# Substitutions in an antibody Fv against a MerR family regulator

The target was a MerR family DNA-binding transcriptional regulator from Nocardiopsaceae.

Target sequence: MERLLTPREASRVLGVDPKTLIRWEGEGRLMSLRTLGGHRRYPRTLVEQLAVPVPPLEEVVSTLRQVHDRALEIGAREEAATIARLMAVLDAEG

Starting Fv, with heavy (HC) and light (LC) chains each numbered sequentially: VH: EVQLEQSGAELMKPGASVKISCKATGYSDSGIFIEWIKQRPGHSLEWIGEISLEEGNTYYNEKVKGKVTFTADASSNTAYMQLSSLTSEDSAVYYCARLFVKDNYWGQGTTLTVSS VL: DIELTQSPATLSVTPGDSVSLSCRASQSVDRHLHWYQQKSHESPRLLIKYASYRESGIPSRFSGSGSGTDFTLSINSVETEDFGVYFCQQRNGVSYTFGGGTKLDIK

A model of the two together, with the target as the first chain:
């Protein structure tokens, strides 16, 4: 099950203040999921991927599937749809 | 280029207080965390805690509660660590560091000697 | 706190030997385990991040492996510039902790 981090937890993993996370999200550097209450949650594997070399495509797709399933579980429907489109693009490329 | 420059060596008497500085230059992001690490001769590295340079958010190792206080000056990108009620157990090299995996840098260290 | 136990404490080798350094965590740290090298009178230098990712500029003779509680730093064909102390660090817990270190001596 993909672990979702609060803004405070993600802030510590990345070593920056929470409002920097919001700015990075607006710049497209990371993605958050929104709960039905509007609270941000950060998939741990996506946060950690900021720190590692580009993983194999197979691993990226596996991560996105897990994040997609978690997004559906918490009601983050728009994010789930975005992830589904991304997975479709990655499959079409090969 | 990212650099962390620490203040110079200190020779202090027991019971005194000391403040060590760590100036960060070359960072393009704001709100970064600076870590503080202690290394006594013959001992391992010990994480003391962290502070963000912009908002001053702090996290302390529970083992240093009441001993250490972090502050930061956002305008100068400088973090400070104050040690109080010094004893010989506080004699060590103190490092500031950025420990983000894509941005890992250490200051040169500040040697603190506490002797009577 | 998560305790990290490094072994051996000291390792004496001849240049050209291959060695493995161990770090064991008291509870799982997943892959949040990092390796540093510290030479005499110097600040620590990051070698391996997230258990197995080599930091830029680190020679390929260094490699890391493991996850959870058992981690290994391997050095193939030790060179004279490699001696010093090696520390593991975890950043999975609330407090970050370091192992006690392994001193690599060249015999």
């Amino acid at each position: 099950m993909e672990r979702l981090l609060t803004p405070r937890e993600a802030s510590r993993v990345l070593g920056v203040d929470p409002k920097t996370l919001i700015r990075w999200e607006g710049e497209g550097r990371l993605m958050s999921l929104r709960t039905l209450g509007g609270h941000r949650r950060y998939p741990r594997t996506l946060v950690e991927q900021l720190a590692v070399p580009v993983p194999p495509l197979e691993e990226v797709v596996s991560t996105l599937r897990q994040v997609h399933d978690r997004a559906l579980e918490i009601g983050a429907r728009e994010e789930a749809a975005t992830i589904a489109r991304l997975m479709a693009v990655l499959d079409a490329e090969g | 280029e990212v650099q962390l420059e620490q203040s110079g060596a200190e020779l202090m008497k027991p019971g005194a207080s000391v403040k060590i500085s760590c100036k960060a230059t070359g960072y393009s992001d704001s709100g970064i965390f600076i870590e503080w690490i202690k290394q006594r001769p013959g001992h391992s590295l010990e994480w003391i805690g962290e502070i963000s340079l912009e908002e001053g958010n702090t996290y302390y190792n529970e083992k240093v509660k009441g001993k250490v206080t972090f502050t930061a000056d956002a305008s100068s990108n400088t973090a400070y660590m104050q040690l109080s009620s010094l004893t010989s157990e506080d004699s060590a090299v103190y490092y500031c560091a950025r420990l983000f995996v894509k941005d890992n840098y250490w200051g040169q260290g500040t040697t603190l000697t506490v002797s009577s | 706190d998560i305790e990290l136990t490094q072994s051996p404490a000291t390792l004496s080798v001849t240049p050209g030997d291959s060695v493995s350094l161990s770090c064991r965590a008291s509870q799982s740290v997943d892959r949040h385990l990092h390796w540093y090298q510290q030479k005499s009178h110097e600040s620590p230098r990051l070698l391996i991040k997230y258990a197995s990712y080599r930091e830029s500029g680190i020679p390929s003779r260094f490699s890391g492996s493991g996850s959870g509680t058992d981690f290994t730093l391997s050095i193939n064909s030790v060179e004279t510039e490699d001696f010093g102390v090696y520390f593991c660090q975890q950043r999975n817990g609330v407090s970050y902790t370091f192992g006690g270190g392994t001193k690599l001596d060249i015999k």

Every structure and outcome here came from computation, with no binding measurement behind it.

## HC Ser30 to Tyr, Ile32 to Phe and Asn57 to His

The first variant changed HC Ser30 to Tyr, Ile32 to Phe and Asn57 to His, and predicted binding stayed about level. HC Tyr30 traded hydrogen bonds with target Thr20 and Arg23 for packing against Val16, Thr20 and Trp24. HC Phe32 only grazed the target, like its predecessor, and HC His57 gave up a hydrogen bond to target Asp17. New packing may have balanced lost polar contacts. The starting Fv remained the working design.

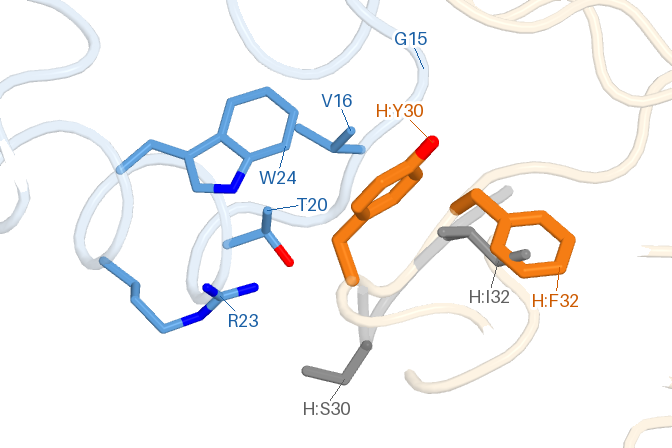
HC Ser30 to Tyr and Ile32 to Phe near target Val16, Thr20, Arg23 and Trp24, with old side chains gray, new ones orange and target residues blue. Dashes in these pictures mark polar contacts in a single prediction; a bond that most other predictions lack is treated as absent in the text.

## LC His32 to Asn

Changing LC His32 to Asn made little difference to the modelled interaction. Histidine had hydrogen-bonded to target Arg44 and Glu48, while the smaller asparagine scarcely reached Arg44. Those bonds therefore seemed dispensable, though histidine stayed.

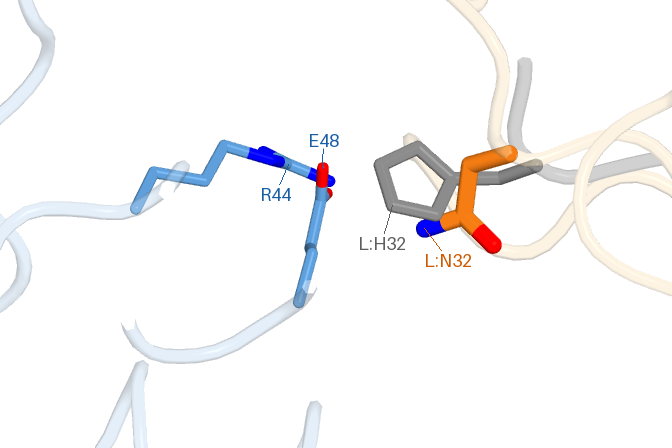
LC His32 to Asn beside target Arg44 and Glu48.

## LC His32 to Arg, Tyr53 to Leu and Gly93 to Trp

Together, LC His32 to Arg, Tyr53 to Leu and Gly93 to Trp gave no clear predicted change and were set aside. LC Arg32 formed a salt bridge with target Glu48 but approached the positive Arg44. LC Trp93 spread across target Arg3, Leu5, Glu9, Val13 and Arg44, while LC Leu53 lost the packing on target Val52 and Pro53. A broad new contact patch thus came with no net benefit.

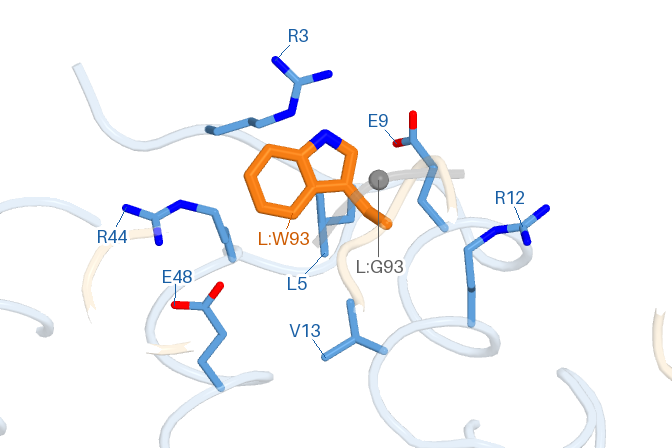
LC Gly93 to Trp among target Arg3, Leu5, Glu9, Val13 and Arg44, with the old binder laid onto the new pose.

## HC Glu54 to Arg and Tyr59 to Val

Pairing HC Glu54 to Arg with Tyr59 to Val produced a predicted gain. In CDR-H2, the glutamate had held a negative charge near target Asp17. Arginine made a salt bridge there and hydrogen-bonded to target Thr20, despite lying against the positive Lys19. HC Val59 kept the packing on target Arg12 but lost contact with Arg8. Turning repulsion into attraction was a plausible explanation, although neither substitution was tested alone. Both entered the working design.

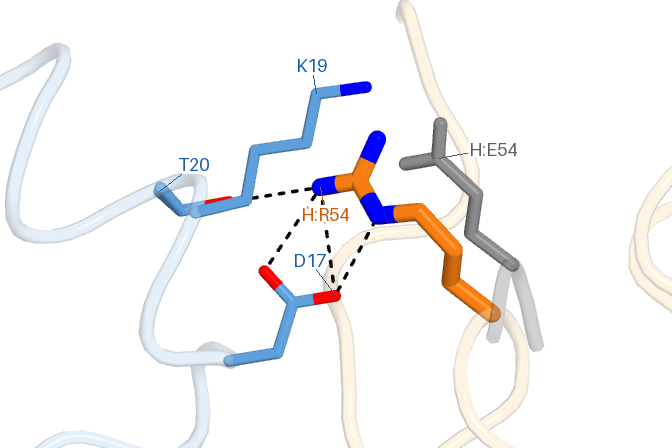
HC Glu54 to Arg with target Asp17, Lys19 and Thr20.

## HC Gly31 to Arg

With HC Gly31 changed to Arg, the modelled interaction became far weaker. This CDR-H1 glycine had shared a backbone-to-backbone hydrogen bond with target Asp17. The variant could not be placed reliably, perhaps because such a close approach left no room for a side chain.

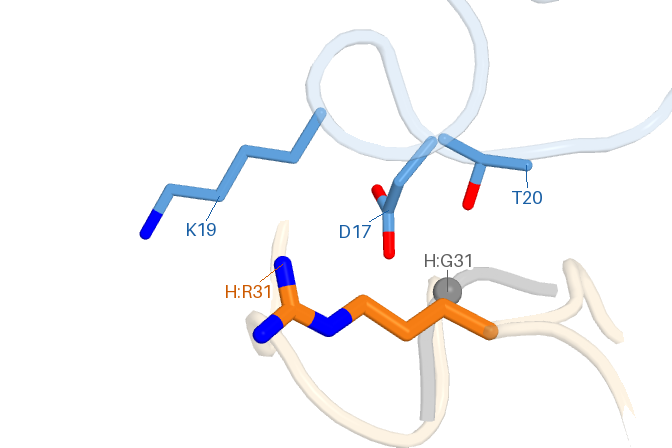
HC Gly31 to Arg near target Asp17, Lys19 and Thr20.

## HC Arg54 to Ser and Phe100 to Ser

Taking HC Arg54 to Ser and Phe100 to Ser brought a large predicted loss, with no dependable binding geometry. Small, neutral serines presumably could replace neither the salt bridge to target Asp17 nor the aromatic packing on Leu14 and Gly15. Their separate costs remained unknown.

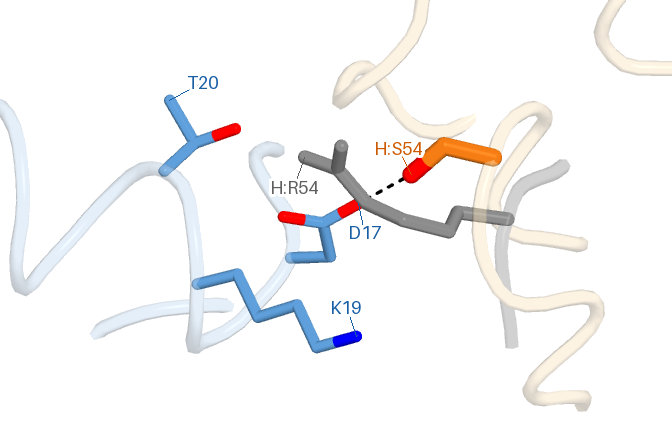
HC Arg54 to Ser beside target Asp17, Lys19 and Thr20.

## HC Arg54 to Gln, Asn57 to Trp and Arg98 to Gln

The combination of HC Arg54 to Gln, Asn57 to Trp and Arg98 to Gln weakened the modelled interaction. HC Gln54 lacked the salt bridge to target Asp17, and HC Gln98 lacked the hydrogen bond to the backbone of target Gly15. HC Trp57 added packing against target Arg8 and Arg12, apparently too little to compensate.

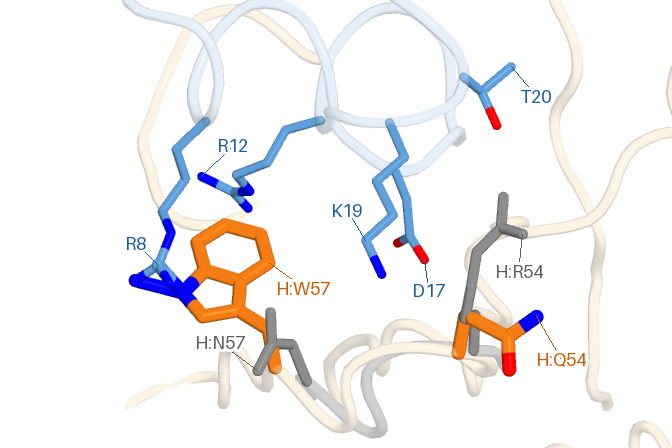
HC Arg54 to Gln and Asn57 to Trp with target Arg8, Arg12 and Asp17.

## LC Asp30 to Asn

On its own, LC Asp30 to Asn caused a predicted loss. In the working design, this CDR-L1 aspartate formed a salt bridge with target Arg44, whereas asparagine held no lasting contact. Because the two side chains are similar in size, charge was the likely difference.

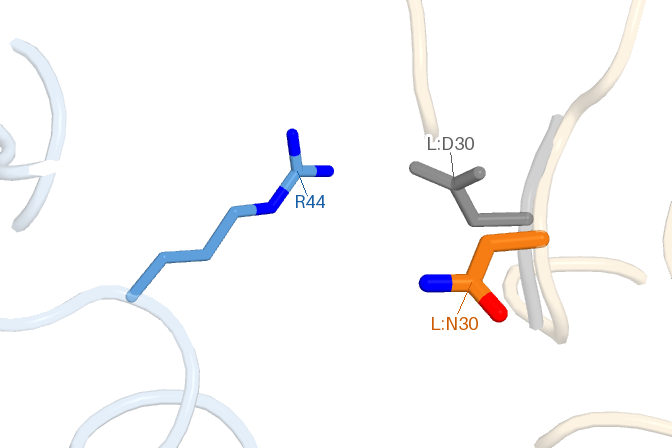
LC Asp30 to Asn beside target Arg44.

## HC Glu50 to Gln and LC Gly93 to Phe

Next came HC Glu50 to Gln with LC Gly93 to Phe, and predicted binding fell sharply. Glutamine removed the charge that had paired with target Arg12, while phenylalanine added bulk near that same residue. The pose became uncertain. An earlier variant had accommodated LC Trp93, which cast suspicion on the lost salt bridge without isolating it.

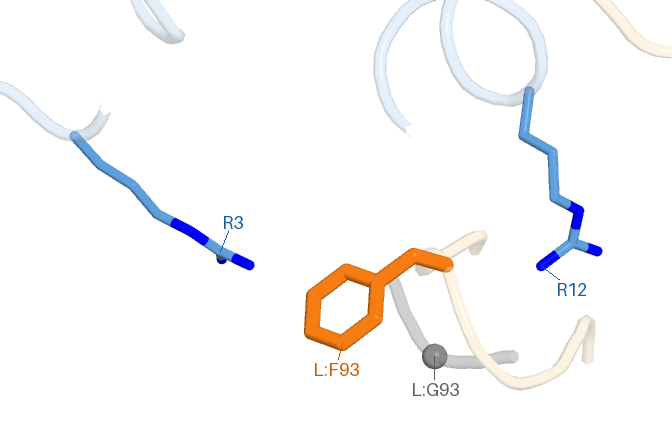
LC Gly93 to Phe near target Arg3 and Arg12, with the variant laid onto the working design's pose.

## HC Ser30 to Gly, HC Phe100 to Thr and LC Lys49 to Arg

A variant carrying HC Ser30 to Gly, HC Phe100 to Thr and LC Lys49 to Arg was predicted to bind about as well and was not adopted. HC Thr100 still rested on target Leu14 and Gly15, and the framework residue LC Arg49 only brushed the target. HC Gly30 made backbone hydrogen bonds to target Asp17 and Thr20, but HC Gly31 and Phe33 lost their backbone bonds, suggesting an even exchange.

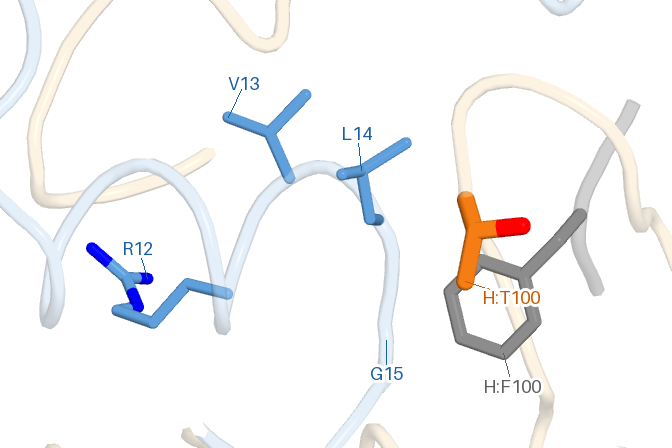
HC Phe100 to Thr alongside target Arg12 through Gly15.

## HC Phe100 to Leu, LC Tyr50 to Arg and LC Gly93 to Ala

After HC Phe100 to Leu, LC Tyr50 to Arg and LC Gly93 to Ala, the modelled interaction held steady, and the working design stood. Leucine preserved the packing on target Leu14 and Gly15, so an aromatic ring seemed optional there. LC Arg50 replaced a hydrogen bond to target Glu48 with a salt bridge, and LC Ala93 made no persistent contact.

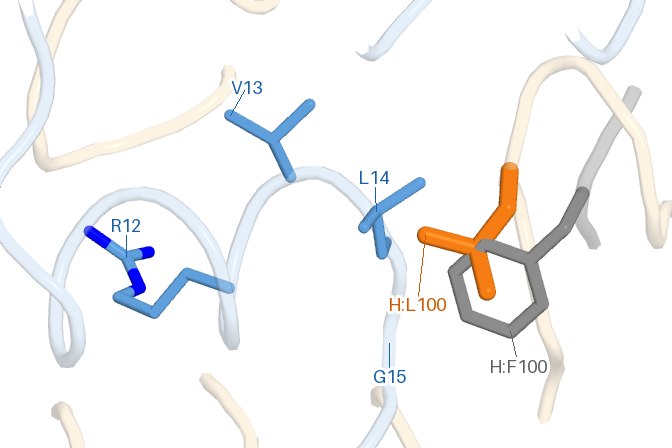
HC Phe100 to Leu alongside target Arg12 through Gly15.

## HC Phe100 to Tyr, LC Tyr53 to Pro and LC Val94 to Pro

Combining HC Phe100 to Tyr, LC Tyr53 to Pro and LC Val94 to Pro strengthened the modelled interaction. The CDR-H3 tyrosine extended the packing from target Leu14 and Gly15 to Arg12 and Val13. LC Pro53 largely withdrew from target Val52 and Pro53, while LC Pro94 kept the backbone hydrogen bond to target Arg12. Wider packing or loops stiffened by proline could have helped, but their shares were unresolved. All three were carried forward.

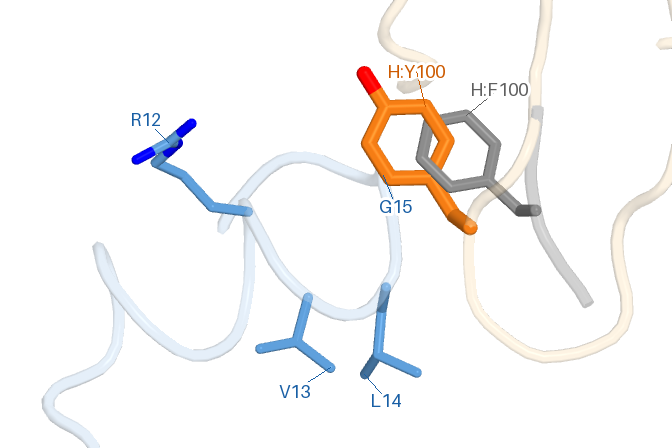
HC Phe100 to Tyr alongside target Arg12 through Gly15.

## HC Gly31 to Ala and LC Pro94 to Val

Changing HC Gly31 to Ala while returning LC Pro94 to Val led to a large predicted loss and an unreliable pose. Valine had previously supported the same bond to target Arg12 as proline. The likelier cause was therefore alanine's methyl group disturbing the approach to target Asp17.

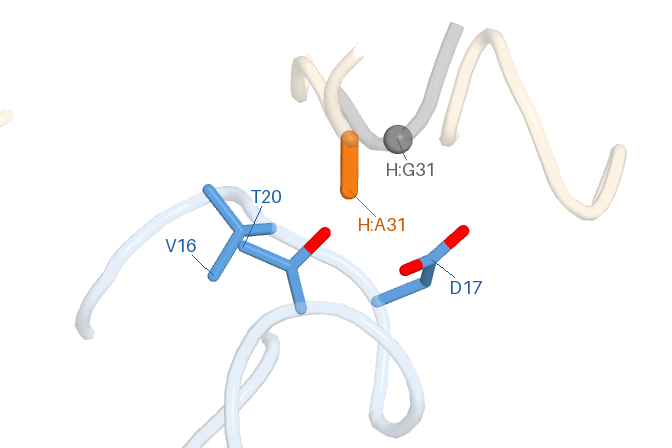
HC Gly31 to Ala near target Val16, Asp17 and Thr20, with the variant laid onto the working design's pose.

## HC Arg98 to Ser

Shortening HC Arg98 to Ser made the modelled interaction weaker. The hydrogen bond to the backbone of target Gly15 disappeared, and HC Tyr100 shifted from target Val13, Leu14 and Gly15 toward Val16. The long arginine may have both held the target backbone and positioned CDR-H3.

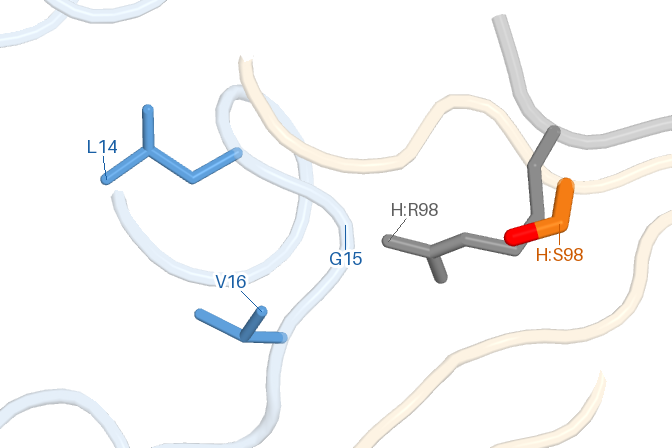
HC Arg98 to Ser with target Leu14, Gly15 and Val16.

## LC Tyr50 to Ser

Shortening LC Tyr50 to Ser yielded a predicted gain, and serine joined the working design. The CDR-L2 tyrosine had lain against target Glu48 and Ala51, whereas serine made no stable contact. Packing by HC Val101 and LC His32 on those target residues also went. The contacts did not explain this gain.

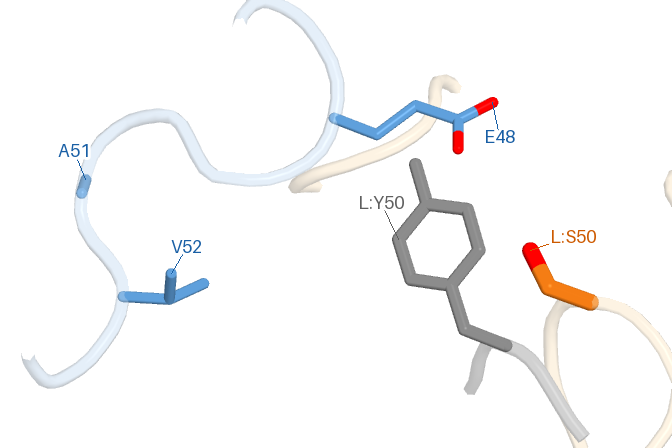
LC Tyr50 to Ser near target Glu48, Ala51 and Val52.

## HC Gly31 to Asn

For HC Gly31 to Asn, the predicted loss was large. No trustworthy pose remained to show the backbone bond with target Asp17. Asparagine can adopt some backbone shapes favored by glycine, so the result hinted that space was limiting.

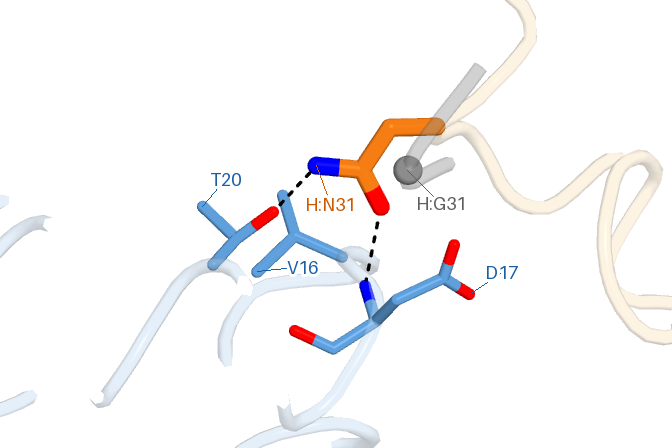
HC Gly31 to Asn near target Val16, Asp17 and Thr20.

## HC Gly31 to Leu

Switching HC Gly31 to Leu left the modelled interaction much weaker and its geometry unresolved. Charged, small, polar and now bulky hydrophobic replacements had all accompanied large losses, consistent with only glycine fitting against target Asp17.

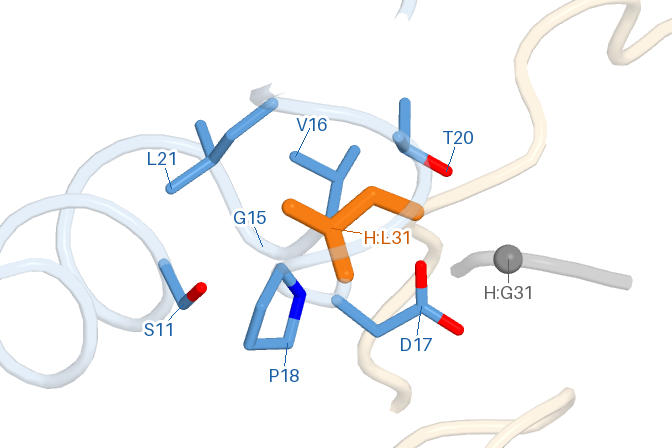
HC Gly31 to Leu near target Val16, Asp17, Thr20 and Leu21, with the variant laid onto the working design's pose.

## LC Pro94 to Gln

The substitution of LC Pro94 to Gln left predicted binding essentially unchanged. Glutamine retained the backbone hydrogen bond to target Arg12 and added a side-chain bond, perhaps offset by the cost of ordering a flexible residue. Proline stayed.

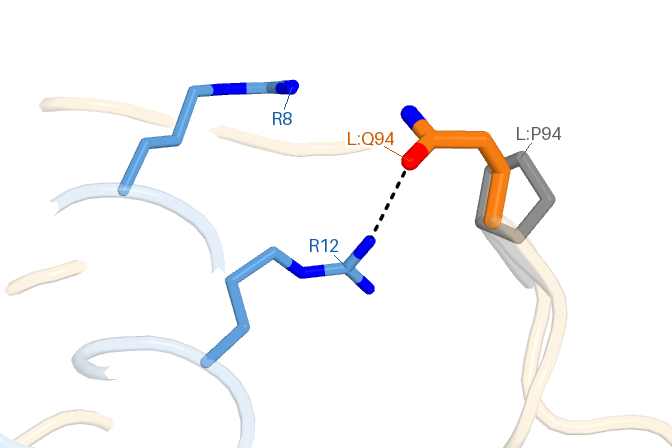
LC Pro94 to Gln beside target Arg8 and Arg12.

## The final design and what the predictions favored

The best design emerged from the LC Tyr50 to Ser variant and showed a large predicted gain over the start. It also carried HC Glu54 to Arg, Tyr59 to Val and Phe100 to Tyr, with LC Tyr53 to Pro and Val94 to Pro.

Final sequences: VH: EVQLEQSGAELMKPGASVKISCKATGYSDSGIFIEWIKQRPGHSLEWIGEISLREGNTVYNEKVKGKVTFTADASSNTAYMQLSSLTSEDSAVYYCARLYVKDNYWGQGTTLTVSS VL: DIELTQSPATLSVTPGDSVSLSCRASQSVDRHLHWYQQKSHESPRLLIKSASPRESGIPSRFSGSGSGTDFTLSINSVETEDFGVYFCQQRNGPSYTFGGGTKLDIK

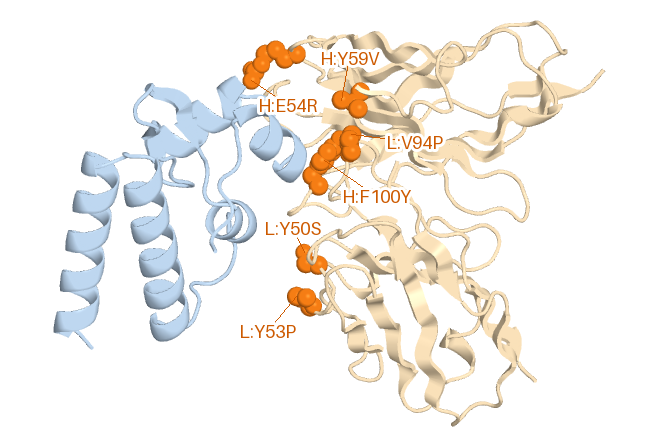
The final complex, with the target pale blue, the binder pale orange and side chains that differ from the start as orange spheres.

The predictions favored a binder centered on the target stretch from Arg12 to Asp17. At one end, target Arg12 took a salt bridge from HC Glu50 and hydrogen bonds from LC Tyr96 and the LC Pro94 backbone. At the other, target Asp17 paired with the positive HC Arg54 and the backbone of HC Gly31. Between them, HC Phe33 supplied aromatic packing, and the long HC Arg98 reached the backbone of target Gly15. HC position 100 suited a side chain able to cover target Leu14 and Gly15, with tyrosine in the best design and leucine or threonine tolerated in combinations.

Toward the edge, the predictions preferred an acid at LC position 30, near target Arg44, and a small serine over tyrosine at LC position 50. They disfavored replacing HC Gly31, shortening HC Arg98, and the combinations that neutralized HC Glu50 or Arg54. Variants that added bulky aromatic contacts at HC positions 30 or 57, or LC position 93, brought no predicted gain.